User: The target is a bacterial GatB/YqeY domain-containing protein.

Target sequence: MAIGEKIGKDIIEAMKARDSFRTETLRMVKSALKSKEIDKREALTESEELAVLQTMVKQRKDAAEQFAKGNRPELAQKEQDEIKMLEAYMPKTASEEEIRAVVQGALHTMANDGAKPGPKDMGPAMRVVQQRIMADGLHVDNKLVSSIVKEELAK

Starting minibinder sequence: SEEEIERIIEREAEEIVRRFREKLKKARESGRANPTSLRAIKRDALREFDKPAQGLIKDDELIAIVDHYGDKFMQELDREMDREMKKALQ

Predicted complex (target, then binder):
Amino acid sequence: MAIGEKIGKDIIEAMKARDSFRTETLRMVKSALKSKEIDKREALTESEELAVLQTMVKQRKDAAEQFAKGNRPELAQKEQDEIKMLEAYMPKTASEEEIRAVVQGALHTMANDGAKPGPKDMGPAMRVVQQRIMADGLHVDNKLVSSIVKEELAK
Amino acid sequence: SEEEIERIIEREAEEIVRRFREKLKKARESGRANPTSLRAIKRDALREFDKPAQGLIKDDELIAIVDHYGDKFMQELDREMDREMKKALQ
């Protein structure tokens, strides 16, 4: 079932539950998906629906950071609450353990093709790791990936 | 009656759109037409729409009416936002 169909059903359930915050947030999702569908002039694939949600999360993360810098933690928290709701419709991100396993495999492959990679190989290592992440269809936090690659290269 | 409820919803939605348009105009004129501010204005409009609708949610048929007009309302807000933001680019 497409994300848009689930959103539509969940709006109705949120109205029945008198959950105004959820109703409002999900209506914004439905609106964003519809706008993208109109621009495409075709139904969205699930991958395209996910991309819309990712953009919405990014915008809210940026806003939360700005509110925190401006000493408005209550507004930053509101943005985080929306992010949590949106993320419930998205595939879960890979865990630290899953990312580390991918990174270790990538570095092992690089070692087999030449000299053992070290901290100076951060660029090439990131490229190989990202290729594997893409090939495996994983959803990742890029900052966490970079952190783990740096750690593993220092071993 | 259903027709009477629909007219009430439609009239209230039109009032909310009018106020939404004025808030967008003020945001544009004050240089505050940034994505976060515009989202906040849109959220307030949605709250104005959904809050009275909670009193209508006793009947599955009324929920369907509210959902339908909610979709129309969202489309109108998006049209108004697009129109006002195009003025900011000119």

All structures and binding effects discussed here are computed, not measured.

What happens with I to L at binder position 63?

Reply: I63, in helix 3, rests against target K16. Predicted binding is essentially unchanged. Leucine also reaches target I12 and M15, apparently without benefit, so the starting design remains the template, the best design so far and the base for further edits.

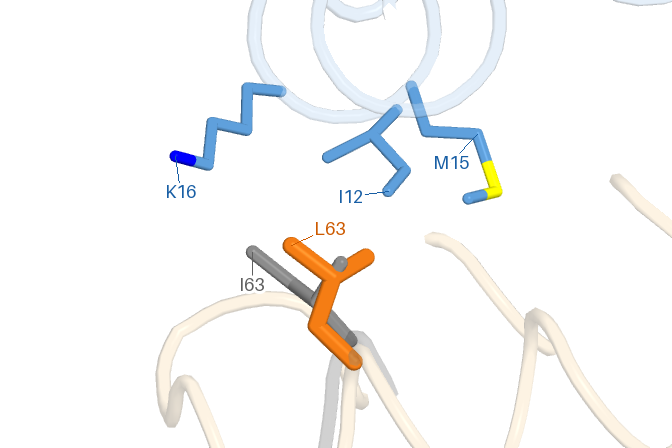
I to L at position 63, with the old side chain gray, the new one orange, and target I12, M15 and K16 blue. Here and below, any dashes link polar atoms that lie close in one sampled model; a bond that most other predictions lack is treated as absent in the text.

User: What about F to Y at position 49?

Reply: F49, in helix 2, only grazes target R27. The calculation has no real preference, and the template stays. Tyrosine makes the same marginal contact, so its hydroxyl seems to add nothing.

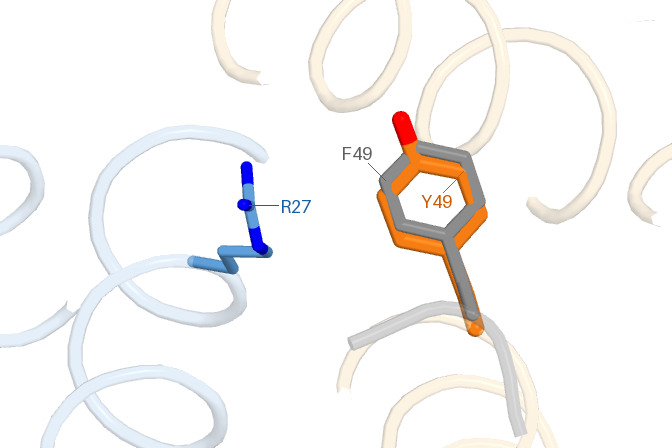
F to Y at position 49, beside target R27.

User: And I to M at position 63?

Reply: This replaces the isoleucine against target K16, and the modelled interface holds level. Methionine touches target I12 instead, suggesting that several hydrophobic shapes serve here. The template keeps I63.

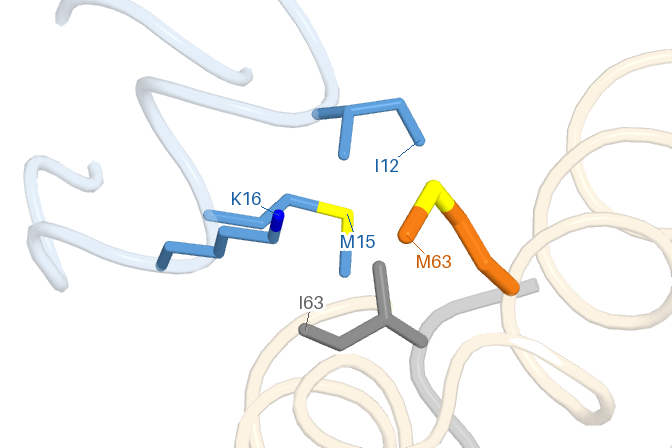
I to M at position 63, with target I12, M15 and K16.

User: What does R to N at position 47 do?

Reply: R47, in helix 2, forms a salt bridge with target E24 but lies near the similarly charged target K78. Predicted binding stays about the same, and the edit is dropped. Asparagine hydrogen-bonds to E24, which, along with less repulsion, may offset the lost bridge.

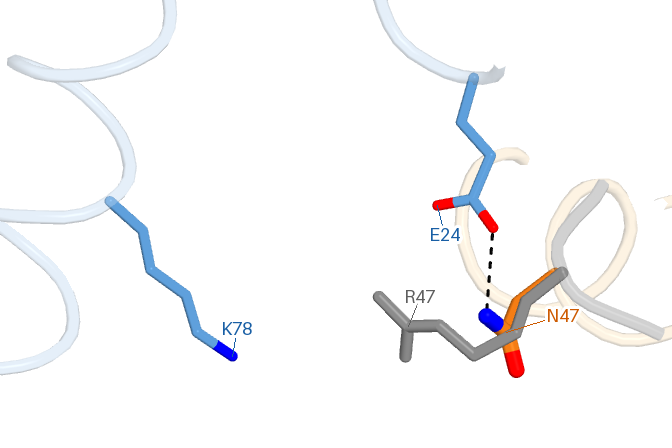
R to N at position 47, with target E24 and K78.

User: How about I to M at position 57?

Reply: I57, in the loop between helices 2 and 3, lies against target M15 and K16. The variant is favored by the calculation and becomes the template. Methionine keeps both contacts and adds target I12, while binder I63 loses target K16 and binder D67 loses I12. Binder D50 also gains contact with target M15. A longer, unbranched side chain probably fits this largely hydrophobic patch better.

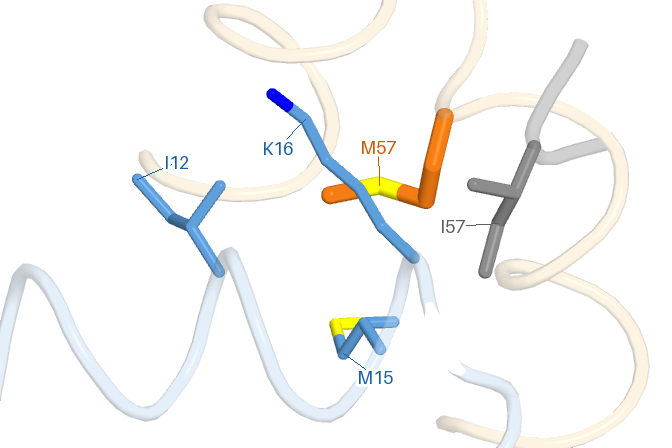
I to M at position 57, with target I12, M15 and K16.

User: What if L to M at position 46 comes with M to A at position 74?

Reply: L46, in helix 2, contacts target E24 and R27, and M74, in helix 3, also meets R27. The modelled interface improves, and both edits join the template. M46 keeps leucine's partners, while A74 still touches R27 and hydrogen-bonds through its backbone to target S31. Elsewhere, binder T36 gains target A63, and binder K42 replaces binder R39 against target M28. A flexible side chain paired with a small one may let the helices settle closer, though neither edit can be credited alone.

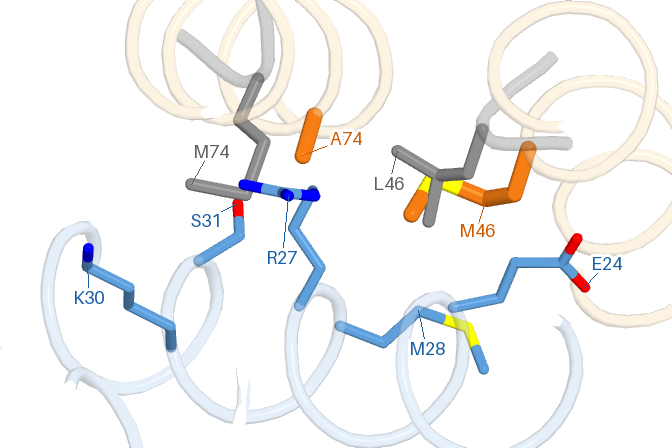
L to M at position 46 and M to A at position 74, with target E24, R27, M28, K30 and S31.

User: What about R to Q at position 39 with D to L at position 78?

Reply: R39, in helix 2, lies against target R60 despite their like charges and forms a salt bridge with target E79. D78, in helix 3, hydrogen-bonds to target S31. Predicted binding is reduced, so the template stands. Q39 merely brushes target Q59, and L78 meets target M28. Losing the salt bridge, the hydrogen bond or both could be responsible.

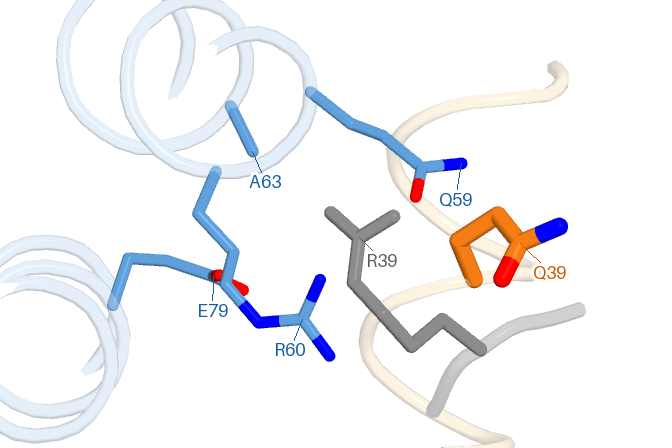
R to Q at position 39, with target Q59, R60, A63 and E79.

User: And K to R at position 42 with R to K at position 47?

Reply: In helix 2, K42 leans on target M28, while R47 now only skims target E24. The pair is disfavored by the calculation and set aside. The new residues keep those contacts, but binder T36 loses target A63 and binder Q54 loses target R18. Charge is preserved, so side-chain shape may matter, although this variant cannot say at which position.

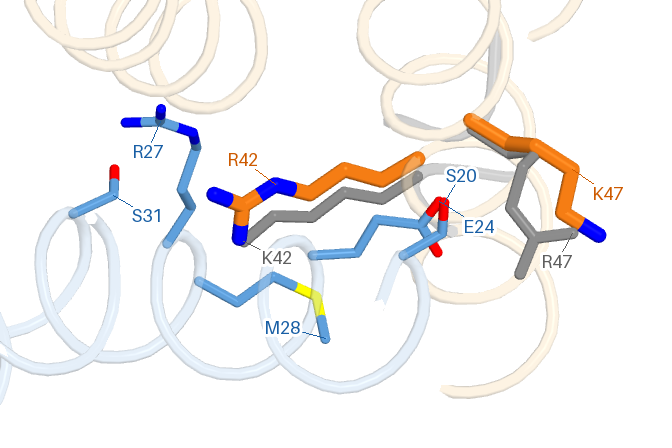
K to R at position 42 and R to K at position 47, with target residues including E24 and M28.

User: What does K to F at position 42 do?

Reply: It replaces the lysine against target M28. The modelled interface deteriorates sharply, and the template keeps K42. Phenylalanine still touches M28, but binder R43 loses its salt bridge to target E79, and binder D50 and Q54 lose their hydrogen bonds to target S20. A bulky end group, whether this ring or perhaps arginine's, may shift helix 2 away from its partners.

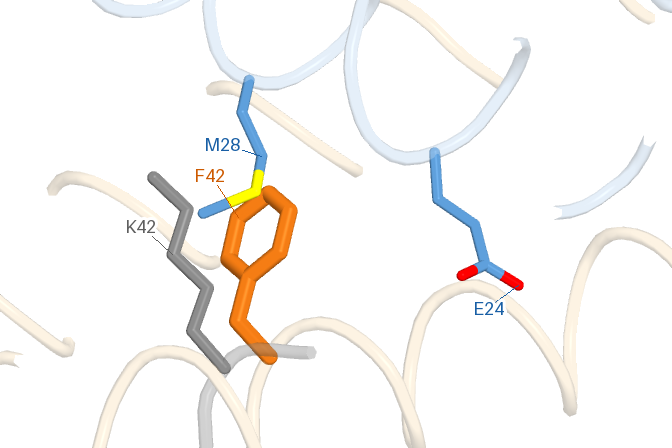
K to F at position 42, with target E24 and M28.

User: How about Q to L at position 75 with D to Q at position 82?

Reply: Both are in helix 3. Q75 hydrogen-bonds to target S31 and S35 and touches target K34, whereas D82 has no lasting contact. Predicted binding is about unchanged, and neither edit is kept. L75 lies along target K34, S35 and I38, and Q82 just grazes S35. Hydrophobic contact may make up for the missing hydrogen bonds.

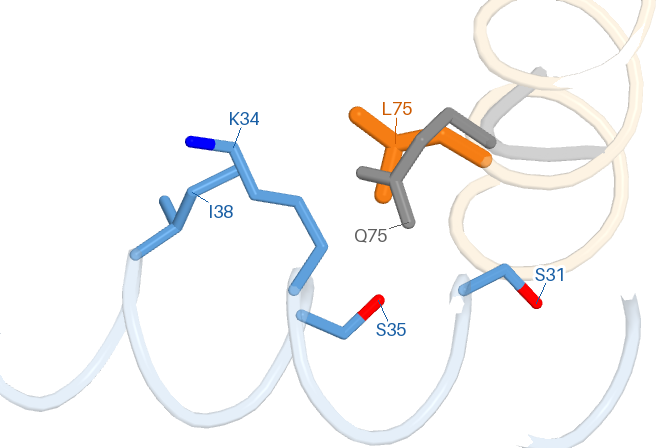
Q to L at position 75, with target S31, K34, S35 and I38.

User: What happens with G to I at position 70?

Reply: G70, in helix 3, has only faint contact with target R27. The calculation strongly disfavors the variant, so glycine stays. Isoleucine presses against R27, while binder M46 loses target E24 and R27, and binder R43 loses its bridge to target E79. The added bulk likely crowds a spot where the proteins need to approach closely.

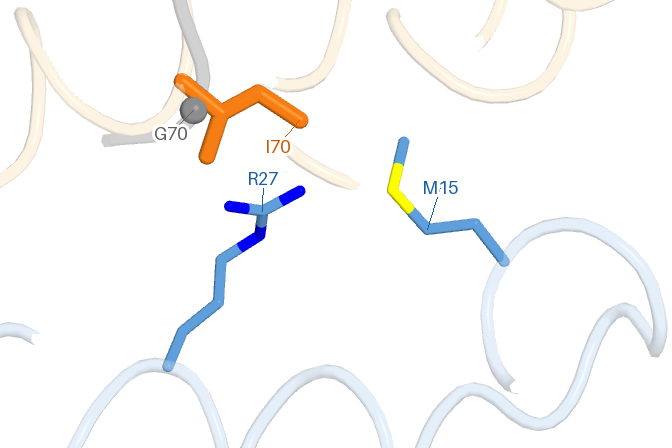
G to I at position 70, with target M15 and R27.

User: And Q to L at position 75 by itself?

Reply: This removes the glutamine bonded to target S31 and S35. The modelled interface is neither better nor worse, leaving the template as it is. Leucine again meets target K34, S35 and I38, which supports an even trade of polar for hydrophobic contact.

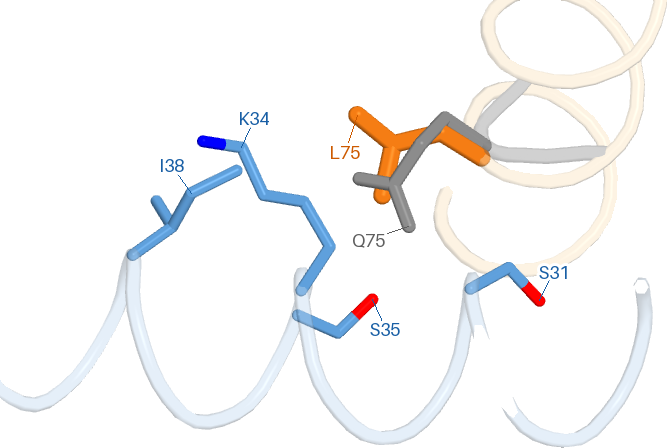
Q to L at position 75, beside target S31, K34, S35 and I38.

User: What about P to V at position 35 with F to Y at position 49?

Reply: Neither of these helix 2 residues consistently touches the target in the template. The calculation rates the variant about equal, and it is not adopted. V35 reaches target Q59, while Y49 finds no stable partner. Both positions seem peripheral to the interface.

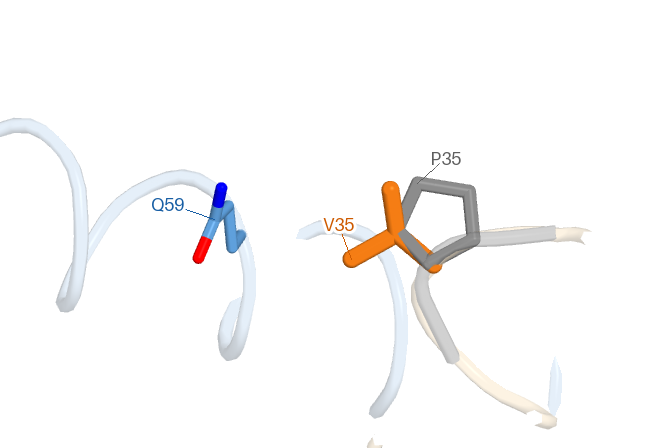
P to V at position 35, with target Q59.

User: What does R to K at position 47 do alone?

Reply: R47 has just a glancing contact with target E24. Predicted binding is effectively unchanged, so R47 stays. Lysine sits near the positive target K78 at no evident cost. This suggests that the earlier paired loss comes from arginine at position 42, alone or in combination.

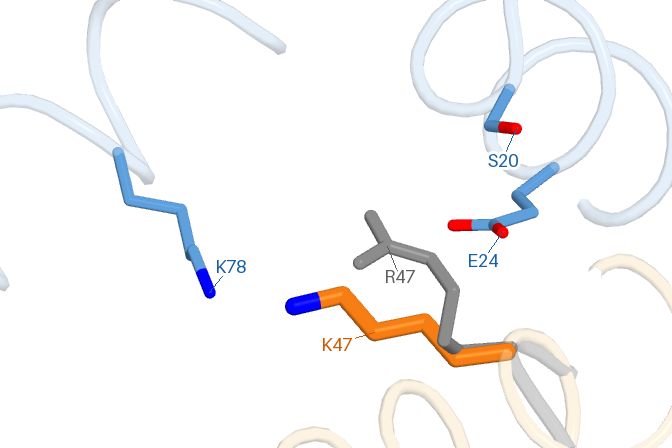
R to K at position 47, with target S20, E24 and K78.

User: How about R to M at position 39 with G to K at position 70?

Reply: R39 touches target R60 and bridges to target E79, and G70 is just within reach of target R27. Predicted binding is greatly reduced, and the template is retained. The binder cannot be placed reliably, so its new contacts are unknown. Methionine cannot form the salt bridge, and lysine would bring bulk and positive charge near R27, but either explanation is only an inference.

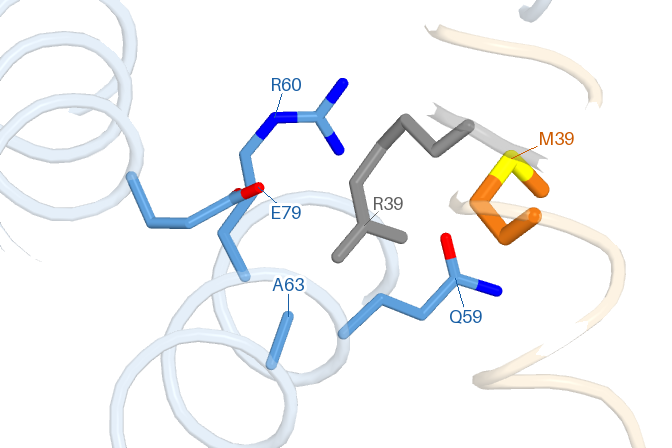
R to M at position 39, with target Q59, R60, A63 and E79.

User: And R to K at position 32 with D to S at position 50?

Reply: R32, in a loop, has no persistent target contact. D50, in helix 2, hydrogen-bonds to target S20 and lies against the likewise negative target E24. The modelled interface fares about the same, and neither edit is carried forward. K32 also lacks a partner, while S50 hydrogen-bonds to E24. Relief of repulsion may balance the lost hydrogen bonds, which include those from binder Q54 to target S20 and from the backbone of binder M57 to target R18.

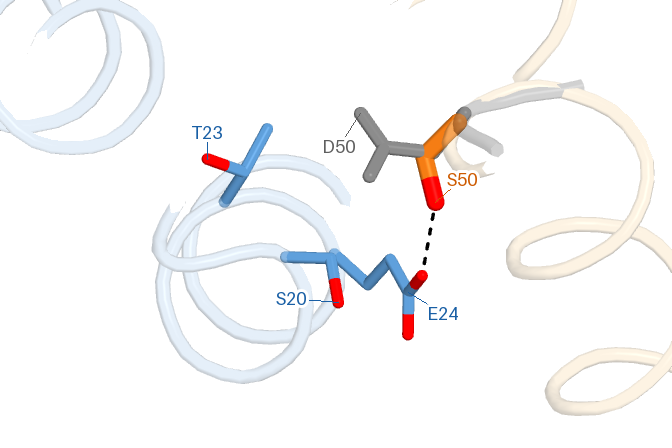
D to S at position 50, with target S20, T23 and E24.

User: Which design comes out best, and what does this target want from a binder?

Reply: The calculation favors the template carrying I to M at position 57, L to M at position 46 and M to A at position 74.

Final sequence: SEEEIERIIEREAEEIVRRFREKLKKARESGRANPTSLRAIKRDAMREFDKPAQGLMKDDELIAIVDHYGDKFAQELDREMDREMKKALQ

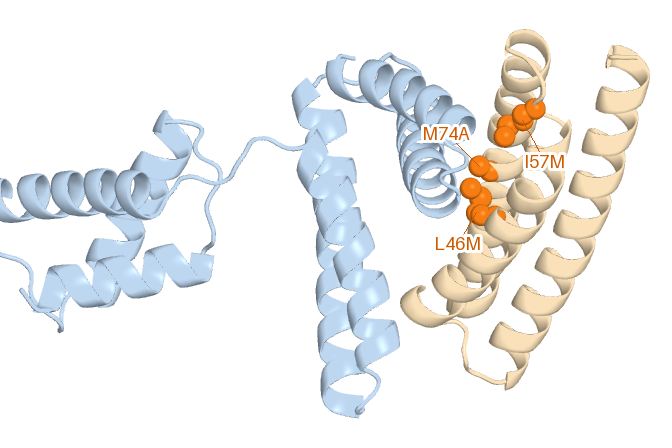
The final complex, with the target pale blue, the binder pale orange, and side chains that differ from the start as orange spheres.

The predictions favor hydrophobic side chains over target I12 and M15, with methionine at binder position 57 and isoleucine, leucine or methionine at 63. Around target R27, they favor glycine at 70 and the pairing of M46 with A74. Binder D67 and D71 form salt bridges to R27, and D71 also bridges to target K30.

On helix 2, they favor keeping the positive R39 and R43 facing the target's acidic E79 and E82 patch, and lysine at 42 against target M28. Binder Q54 and D78 supply hydrogen bonds to target S20 and S31, respectively. Binder positions 32, 35, 47, 49, 50, 75 and 82 tolerate the edits tried without predicted gain.

The predictions argue against bulk at 70, a broader side chain at 42, and giving up the polar contacts of 39 and 78 together. An added contact seems worth little if it displaces those the rest of the binder already makes.